The target is the bacterial plasmid stabilization protein ParE: MAYSIEYTDSAIEDIAYFTKYERGLIVTAIETQLTHEPLREVRNRKPMEPNALARWEVRVGKYRIFYDVEVSDRVVLVKAVGWKEHHRLYIRGKEYIL

The starting binder is a nanobody, numbered sequentially along its chain: QVQLVESGGGLVQAGGSLRLSCVVSGSSFRLYEFGWYRQAPGKQRELVAAINVLGSTTYVDSVKGRFTISKDNAKKTVYLQMNSLKPEDTADYFCNLEKLYTDEPPVWGQGTQVTVSS

Predicted starting complex, target first:
Amino acid sequence: MAYSIEYTDSAIEDIAYFTKYERGLIVTAIETQLTHEPLREVRNRKPMEPNALARWEVRVGKYRIFYDVEVSDRVVLVKAVGWKEHHRLYIRGKEYIL
Amino acid sequence: QVQLVESGGGLVQAGGSLRLSCVVSGSSFRLYEFGWYRQAPGKQRELVAAINVLGSTTYVDSVKGRFTISKDNAKKTVYLQMNSLKPEDTADYFCNLEKLYTDEPPVWGQGTQVTVSS
Repeated sequence: MAYSIEYTDSAIEDIAYFTKYERGLIVTAIETQLTHEPLREVRNRKPMEPNALARWEVRVGKYRIFYDVEVSDRVVLVKAVGWKEHHRLYIRGKEYIL
Repeated sequence: QVQLVESGGGLVQAGGSLRLSCVVSGSSFRLYEFGWYRQAPGKQRELVAAINVLGSTTYVDSVKGRFTISKDNAKKTVYLQMNSLKPEDTADYFCNLEKLYTDEPPVWGQGTQVTVSS
């Protein structure tokens, strides 16, 4: 029933950009929110319009976690992690245009 | 709860090789930094090799060129390939991990004994 959580190299680099405190908030949220129902659409977890980052996003405060789901293997693949500030998305300190 | 289990130790003649394995339970393997340590009787535990989240490695001088640390993310396993073993490599070998995202103390395995006979 539970999904395993995996990370791309790029997502590891994204996470490493945050402070240790912020990394703790982000990783806890990934594990608590994506382990069981990663494809359930709720207020803070939604499918995305076609883009180069991922098929799904989950919002955790200002943080944005972008992921794909492989249902047959029960894997959540975290592909990017950023934050929103004044309606703009940043990844590793640079604005990213979806 | 993250746990580590080492294996692959044993008795080997000088000049021989062993490969130690450290199997990690847990969902965030990619976010861990790993180390292999060793401790001979009556001596302090010393770092042997380490690997960070991006795969960059470090070694103590006495093992450079002989030992290689590596990891397999899919198998959630950390390895120590030990070649050209010497009697002075005889020790209990321990793996540990530190989480990139917390200040918790390192998690340690139970250890595996390596004995190198002359």

All structures and all changes in binding described here come from computational prediction, and none has been measured.

With the starting nanobody as the template, the first design carries L31W, and computed binding goes down sharply. Binder L31, in CDR1, sits against a hydrophobic patch formed by target Y7, I12, I15 and V27. With tryptophan there, the nanobody can no longer be placed reliably on the target. The likely reason is that the large, rigid indole does not fit the space that leucine fills.

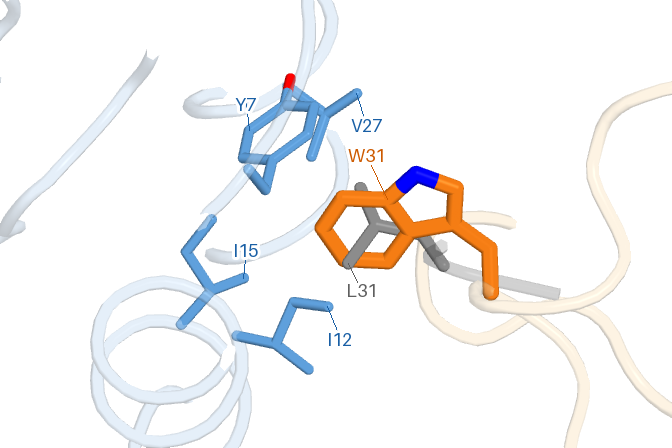
L31W beside target Y7, I12, I15 and V27, with the old side chain in gray, the new one in orange and target residues in blue. Here and below, any dashes link polar atoms that lie close in one sampled model; a bond that most other predictions lack is treated as absent in the text.

S27W/R30L/Y101W is predicted to weaken binding greatly. In the template's CDR1, S27 hydrogen-bonds to target E31, while R30 forms a salt bridge with target D9 and a hydrogen bond to the backbone of target Y7. Binder Y101, in CDR3, rests on target R23 and V27. The mutant has no dependable modelled position. Lost polar contacts and added bulk are both plausible causes, and this design cannot separate them.

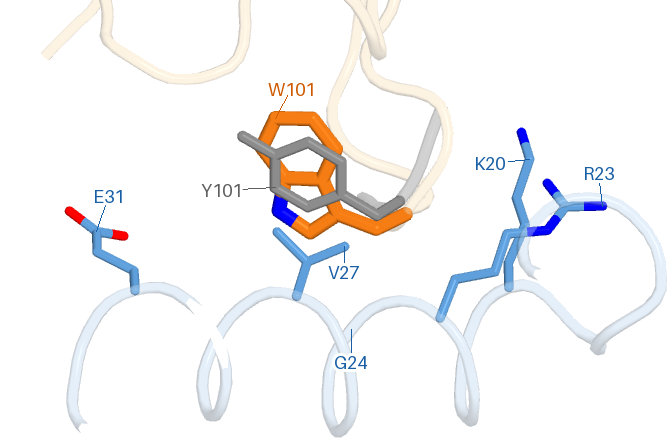
Y101W with target K20, R23, G24, V27 and E31.

With S27G/L31Y/Y101D, computed binding again goes far down. Glycine removes the hydroxyl available to target E31, tyrosine brings a large ring to the hydrophobic patch, and aspartate puts a charge where an aromatic ring met target V27. Any of these could hurt, and the predicted complex is too uncertain to show which does.

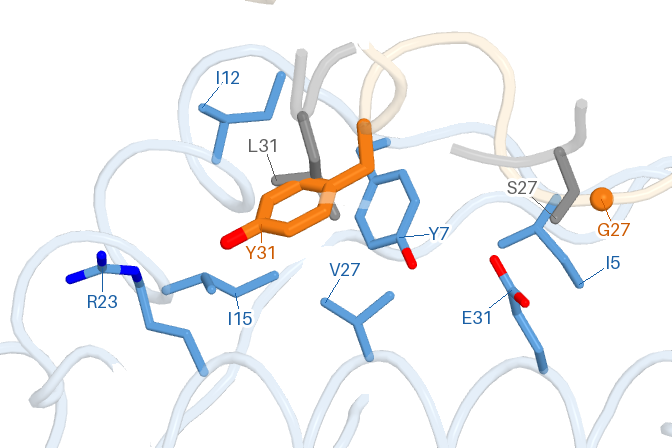
L31Y and S27G with target I5, Y7, I12, I15, R23, V27 and E31.

Y101E alone is predicted to weaken binding. Glutamate might seem a natural partner for target R23, but no trustworthy binding arrangement emerges. The template's tyrosine lies against both R23 and V27 of the target, which suggests that a broad packing surface is more useful here than an opposite charge.

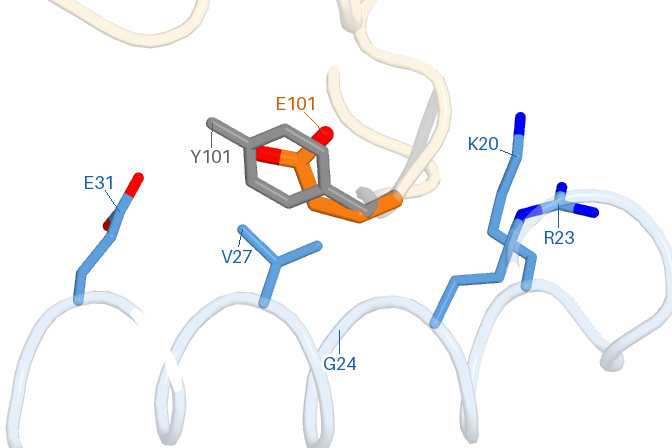
Y101E near target K20, R23, G24, V27 and E31.

L31F sends computed binding steeply down. Phenylalanine keeps the position hydrophobic, yet the model cannot settle on a placement for the binder. Taken with L31W, this suggests that the patch around target Y7 and I15 has too little room for an aromatic ring.

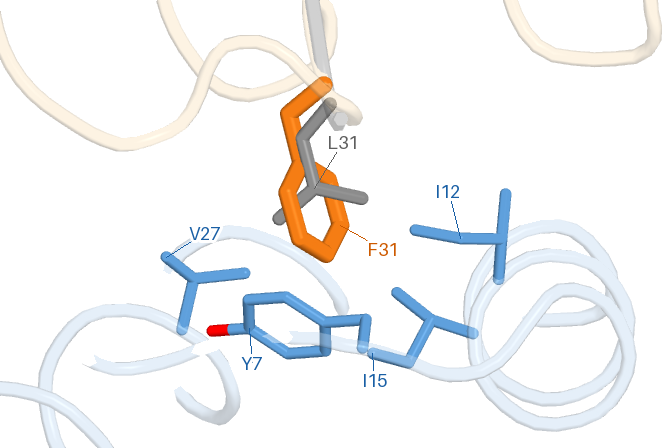
L31F among target Y7, I12, I15 and V27.

L54I, in CDR2, leaves computed binding essentially unchanged, and the template stays. The leucine only grazes target I12 and E13, and the isoleucine only grazes E13. A side chain so lightly engaged probably has little to gain or lose from a change in branching.

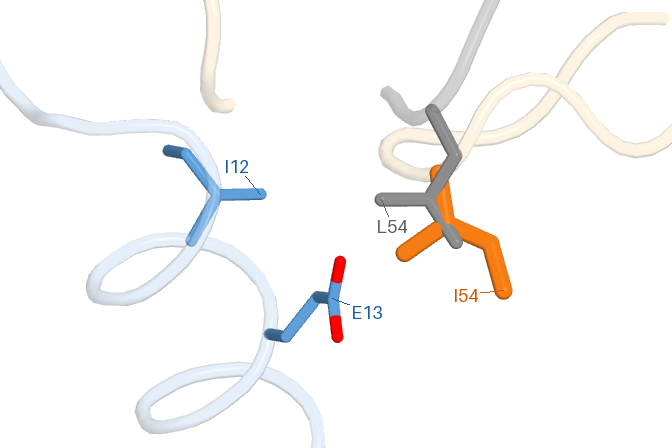
L54I beside target I12 and E13.

The same exchange in CDR1, L31I, is predicted to weaken binding. Leucine's contacts with target Y7, I12, I15 and V27 give way to an uncertain complex. Isoleucine matches leucine in size and is similarly hydrophobic, but it branches closer to the backbone, so shape appears to matter at this closely surrounded position.

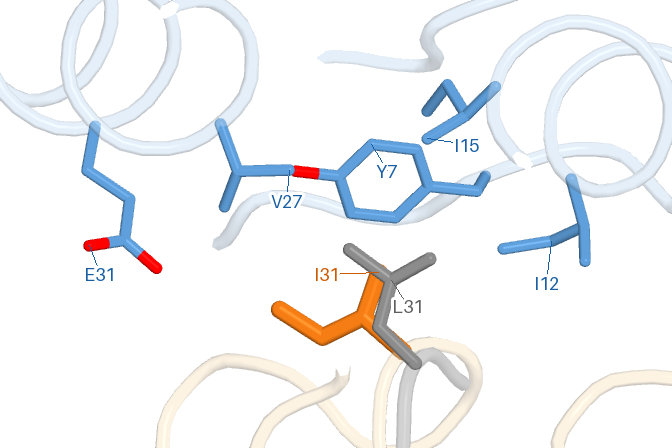
L31I with target Y7, I12, I15, V27 and E31.

S27D makes no appreciable difference to computed binding and is not kept. The serine's hydrogen bond to target E31 is replaced by a glancing contact. Since both losing this bond and placing a negative charge near the glutamate are tolerated, the bond probably contributes little.

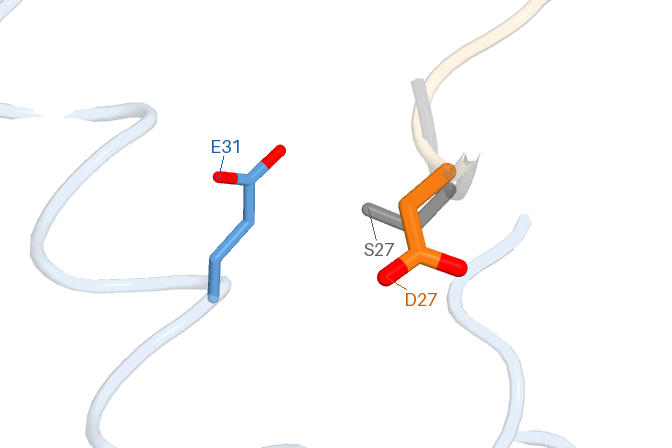
S27D next to target E31.

With S28N, in CDR1, computed binding goes up, and this design becomes the template. Both serine and asparagine hydrogen-bond to target E31, and elsewhere binder L54 now settles against target E13. The longer amide side chain may reach the carboxylate with better geometry, allowing a small adjustment across the interface.

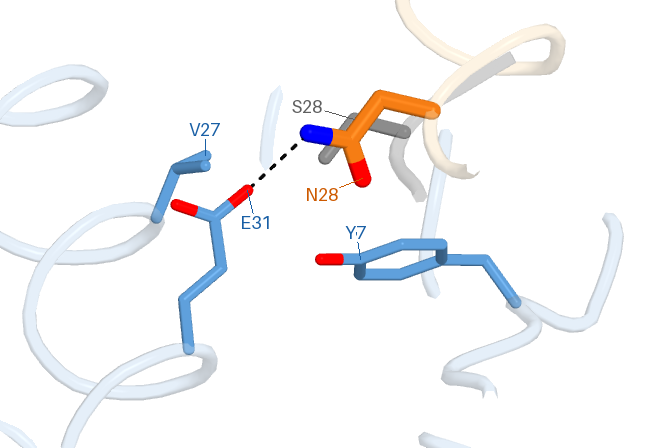
S28N with target Y7, V27 and E31.

On the S28N template, V53L/L100Y/T102S leaves computed binding about level and is not carried forward. Binder position 53, in CDR2, still contacts target I12, and position 102, in CDR3, still only brushes target K20. Tyrosine at 100 keeps leucine's packing and backbone hydrogen bond with target R23, adding a further hydrogen bond to R23 and contact with target A16. Meanwhile binder L54 loses its packing against target E13, so gains and losses may cancel.

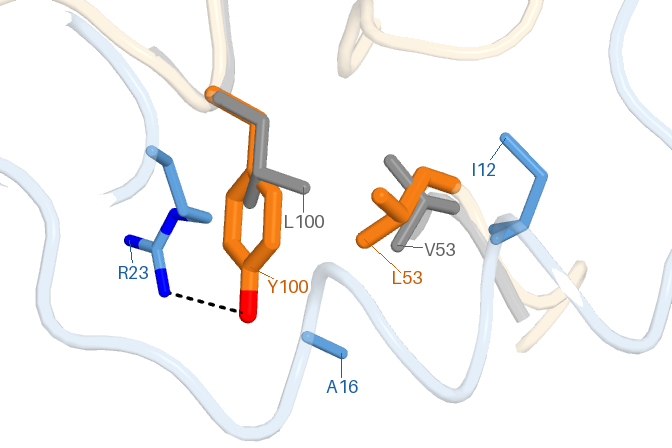
L100Y and V53L with target I12, A16 and R23.

R30N/L100W/Y101F is also predicted to be roughly neutral, so the template is unchanged. Binder N30 keeps the hydrogen bond to the target Y7 backbone but gives up arginine's salt bridge with target D9 and its contact with I12. Binder W100 holds on to target R23 and spreads over I12, I15 and A16, while binder L31 loses contact with target I15. Binder F101 packs as tyrosine did and adds a backbone hydrogen bond with target G24, and binder T102 gains a backbone hydrogen bond to target K20. The CDR3 gains may offset the CDR1 losses.

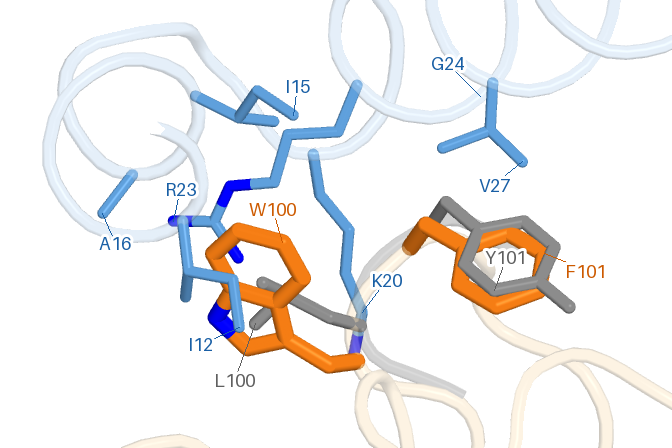
L100W and Y101F with target I12, I15, A16, K20, R23, G24 and V27.

L31P is predicted to strengthen binding and joins S28N in the template. Proline keeps contact with target Y7, I15 and V27, though not I12, and the nanobody shifts on the target. Binder S27 now lies against target I5, forms a backbone-to-backbone hydrogen bond with that strand residue, and hydrogen-bonds to target T35. In exchange, binder L100 loses its backbone hydrogen bond to target R23, and binder Y101 leaves target R23 and V27. Proline is compact and restricts the backbone, so it may favor a CDR1 shape that reaches the strand.

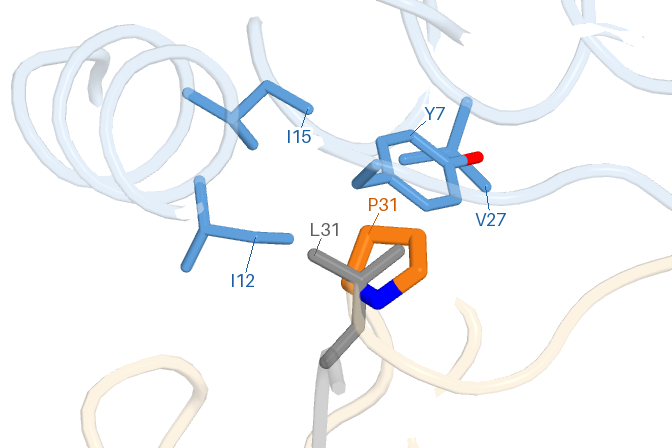
L31P among target Y7, I12, I15 and V27.

On this template, R30Q makes computed binding go down sharply. The arginine pairs with target D9, hydrogen-bonds to the target Y7 backbone, and lies along Y7 and I12. Glutamine is shorter and uncharged, and yields no reliable complex. Asparagine was tolerated here alongside CDR3 mutations, so the salt bridge is not always required. It may matter more when CDR3 is loosely engaged, as it is now.

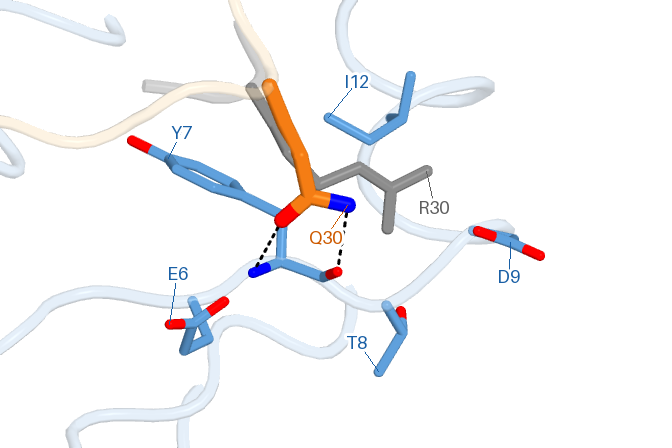
R30Q with target E6, Y7, T8, D9 and I12.

P31L/L100I/D103Y is predicted to strengthen binding greatly and becomes the template, with S28N retained. The nanobody shifts again, and binder S27 gives up target I5 and T35. The restored L31 covers the whole hydrophobic patch, including target I12. Where binder L100 touched target K20, I100 rests against target R23 and makes a backbone hydrogen bond to it. Binder D103 had no stable contact in the proline template, whereas Y103 lies against target K20, plausibly along the lysine's hydrocarbon stem. Binder Y101 returns to target R23 and V27, and binder T102 gains a backbone hydrogen bond to K20. Engaging CDR1 and CDR3 together probably explains the gain, though no single mutation can take the credit.

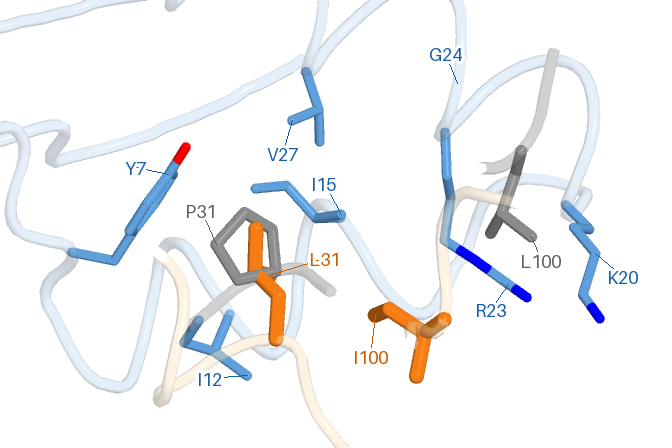
P31L and L100I with target Y7, I12, I15, K20, R23, G24 and V27.

When L31I is made on the new template, computed binding goes far down. Isoleucine touches target Y7, I15 and V27 but misses I12, and the binder moves. Hydrogen bonds appear from binder N28 to target Y7 and from binder Y32 to target E31, along with a salt bridge from binder E33 to target R23. However, binder I100 loses its hold on R23, and binder T102 loses its bond to target K20. The new polar contacts apparently cannot make up for these losses.

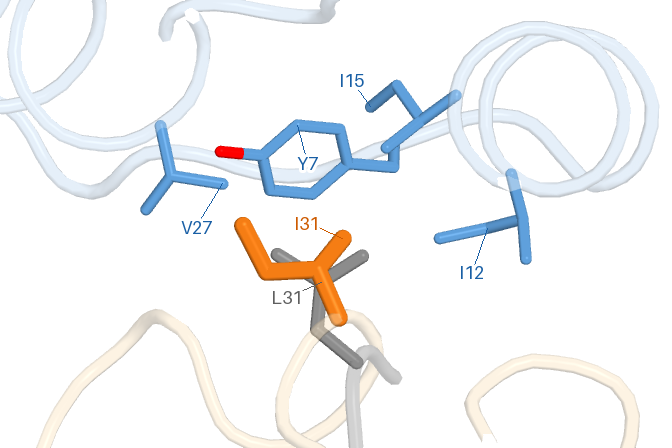
L31I beside target Y7, I12, I15 and V27.

Y101N is predicted to weaken binding. Asparagine still contacts target R23 and V27, but binder L31 loses touch with target I15. A small polar amide probably covers this surface less well than an aromatic ring, even when its partners are the same.

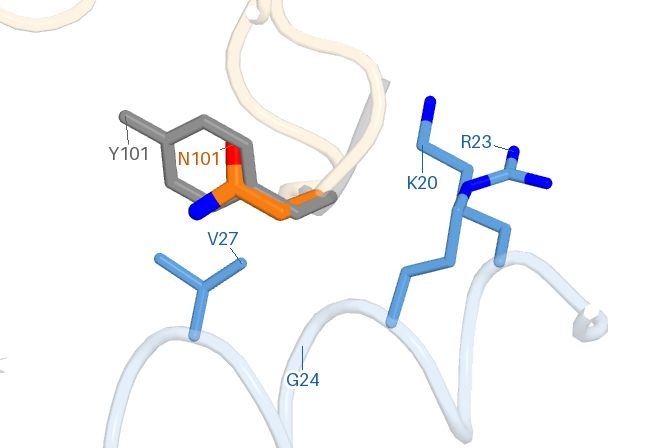
Y101N with target K20, R23, G24 and V27.

With Y103A, computed binding goes down. Tyrosine lay against target K20, and alanine makes no lasting contact with the target. This single mutation shows that the side chain at binder position 103 contributes in the model, most likely through that packing.

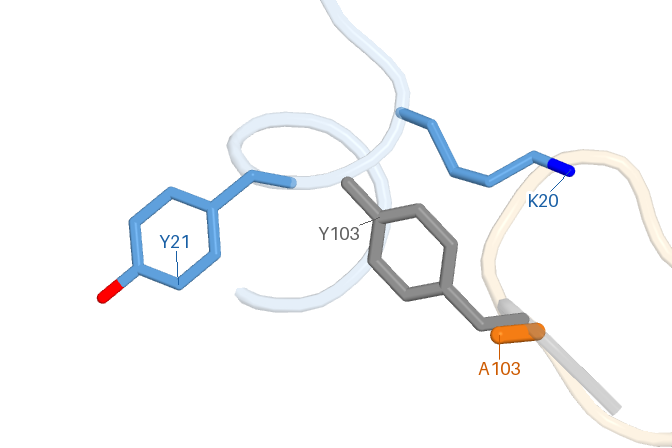
Y103A near target K20 and Y21.

V53I/K99D/I100W is predicted to weaken binding greatly. Binder position 53 still meets target I12, and position 99 only skims target K20, whichever charge it carries. Binder W100 keeps the contacts with target R23 and extends over I12, I15 and A16, and binder Y101 gains contact with target G24. At the same time, binder L31 loses target I12 and I15. Tryptophan may compete with leucine for the patch, but it was tolerated in an earlier combination, so the charge reversal at 99 or the larger residue at 53 could also be responsible.

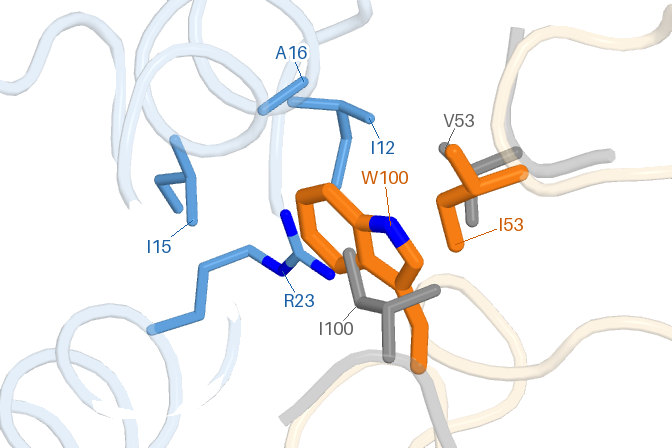
I100W and V53I with target I12, I15, A16 and R23.

The best design overall is the template produced by P31L/L100I/D103Y. It differs from the starting nanobody by S28N/L100I/D103Y, its interface is confidently modelled, and its predicted binding is far stronger.

Its sequence is: QVQLVESGGGLVQAGGSLRLSCVVSGSNFRLYEFGWYRQAPGKQRELVAAINVLGSTTYVDSVKGRFTISKDNAKKTVYLQMNSLKPEDTADYFCNLEKIYTYEPPVWGQGTQVTVSS

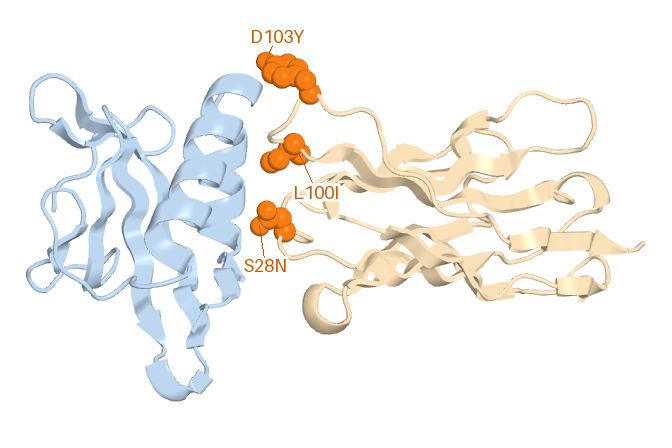
The whole final complex, with the target in pale blue, the binder in pale orange and the side chains that differ from the start as orange spheres.

Against ParE, the predictions favor a binder that fits the hydrophobic patch of target Y7, I12, I15 and V27 while also holding the helical surface around target K20 and R23. Leucine at binder position 31 suits that patch. Proline is an alternative in a shifted arrangement, whereas isoleucine and aromatic residues are disfavored. Beside the patch, the predictions favor arginine at binder position 30, reaching target D9 and the Y7 backbone, and asparagine at binder position 28, hydrogen-bonding to target E31.

In CDR3, the favored combination is isoleucine at 100 against target R23, an aromatic ring at 101 over target R23 and V27, and tyrosine at 103 against target K20, supported by backbone hydrogen bonds at binder positions 100 and 102. Acidic or small polar residues at 101 and alanine at 103 lower computed binding. Binder positions 27 and 54 tolerate the modest single mutations tried. The predictions give no reason to add bulk merely to gain contacts: every design with an aromatic residue at 100 reaches more of the target from that position but loses packing elsewhere, and none improves computed binding.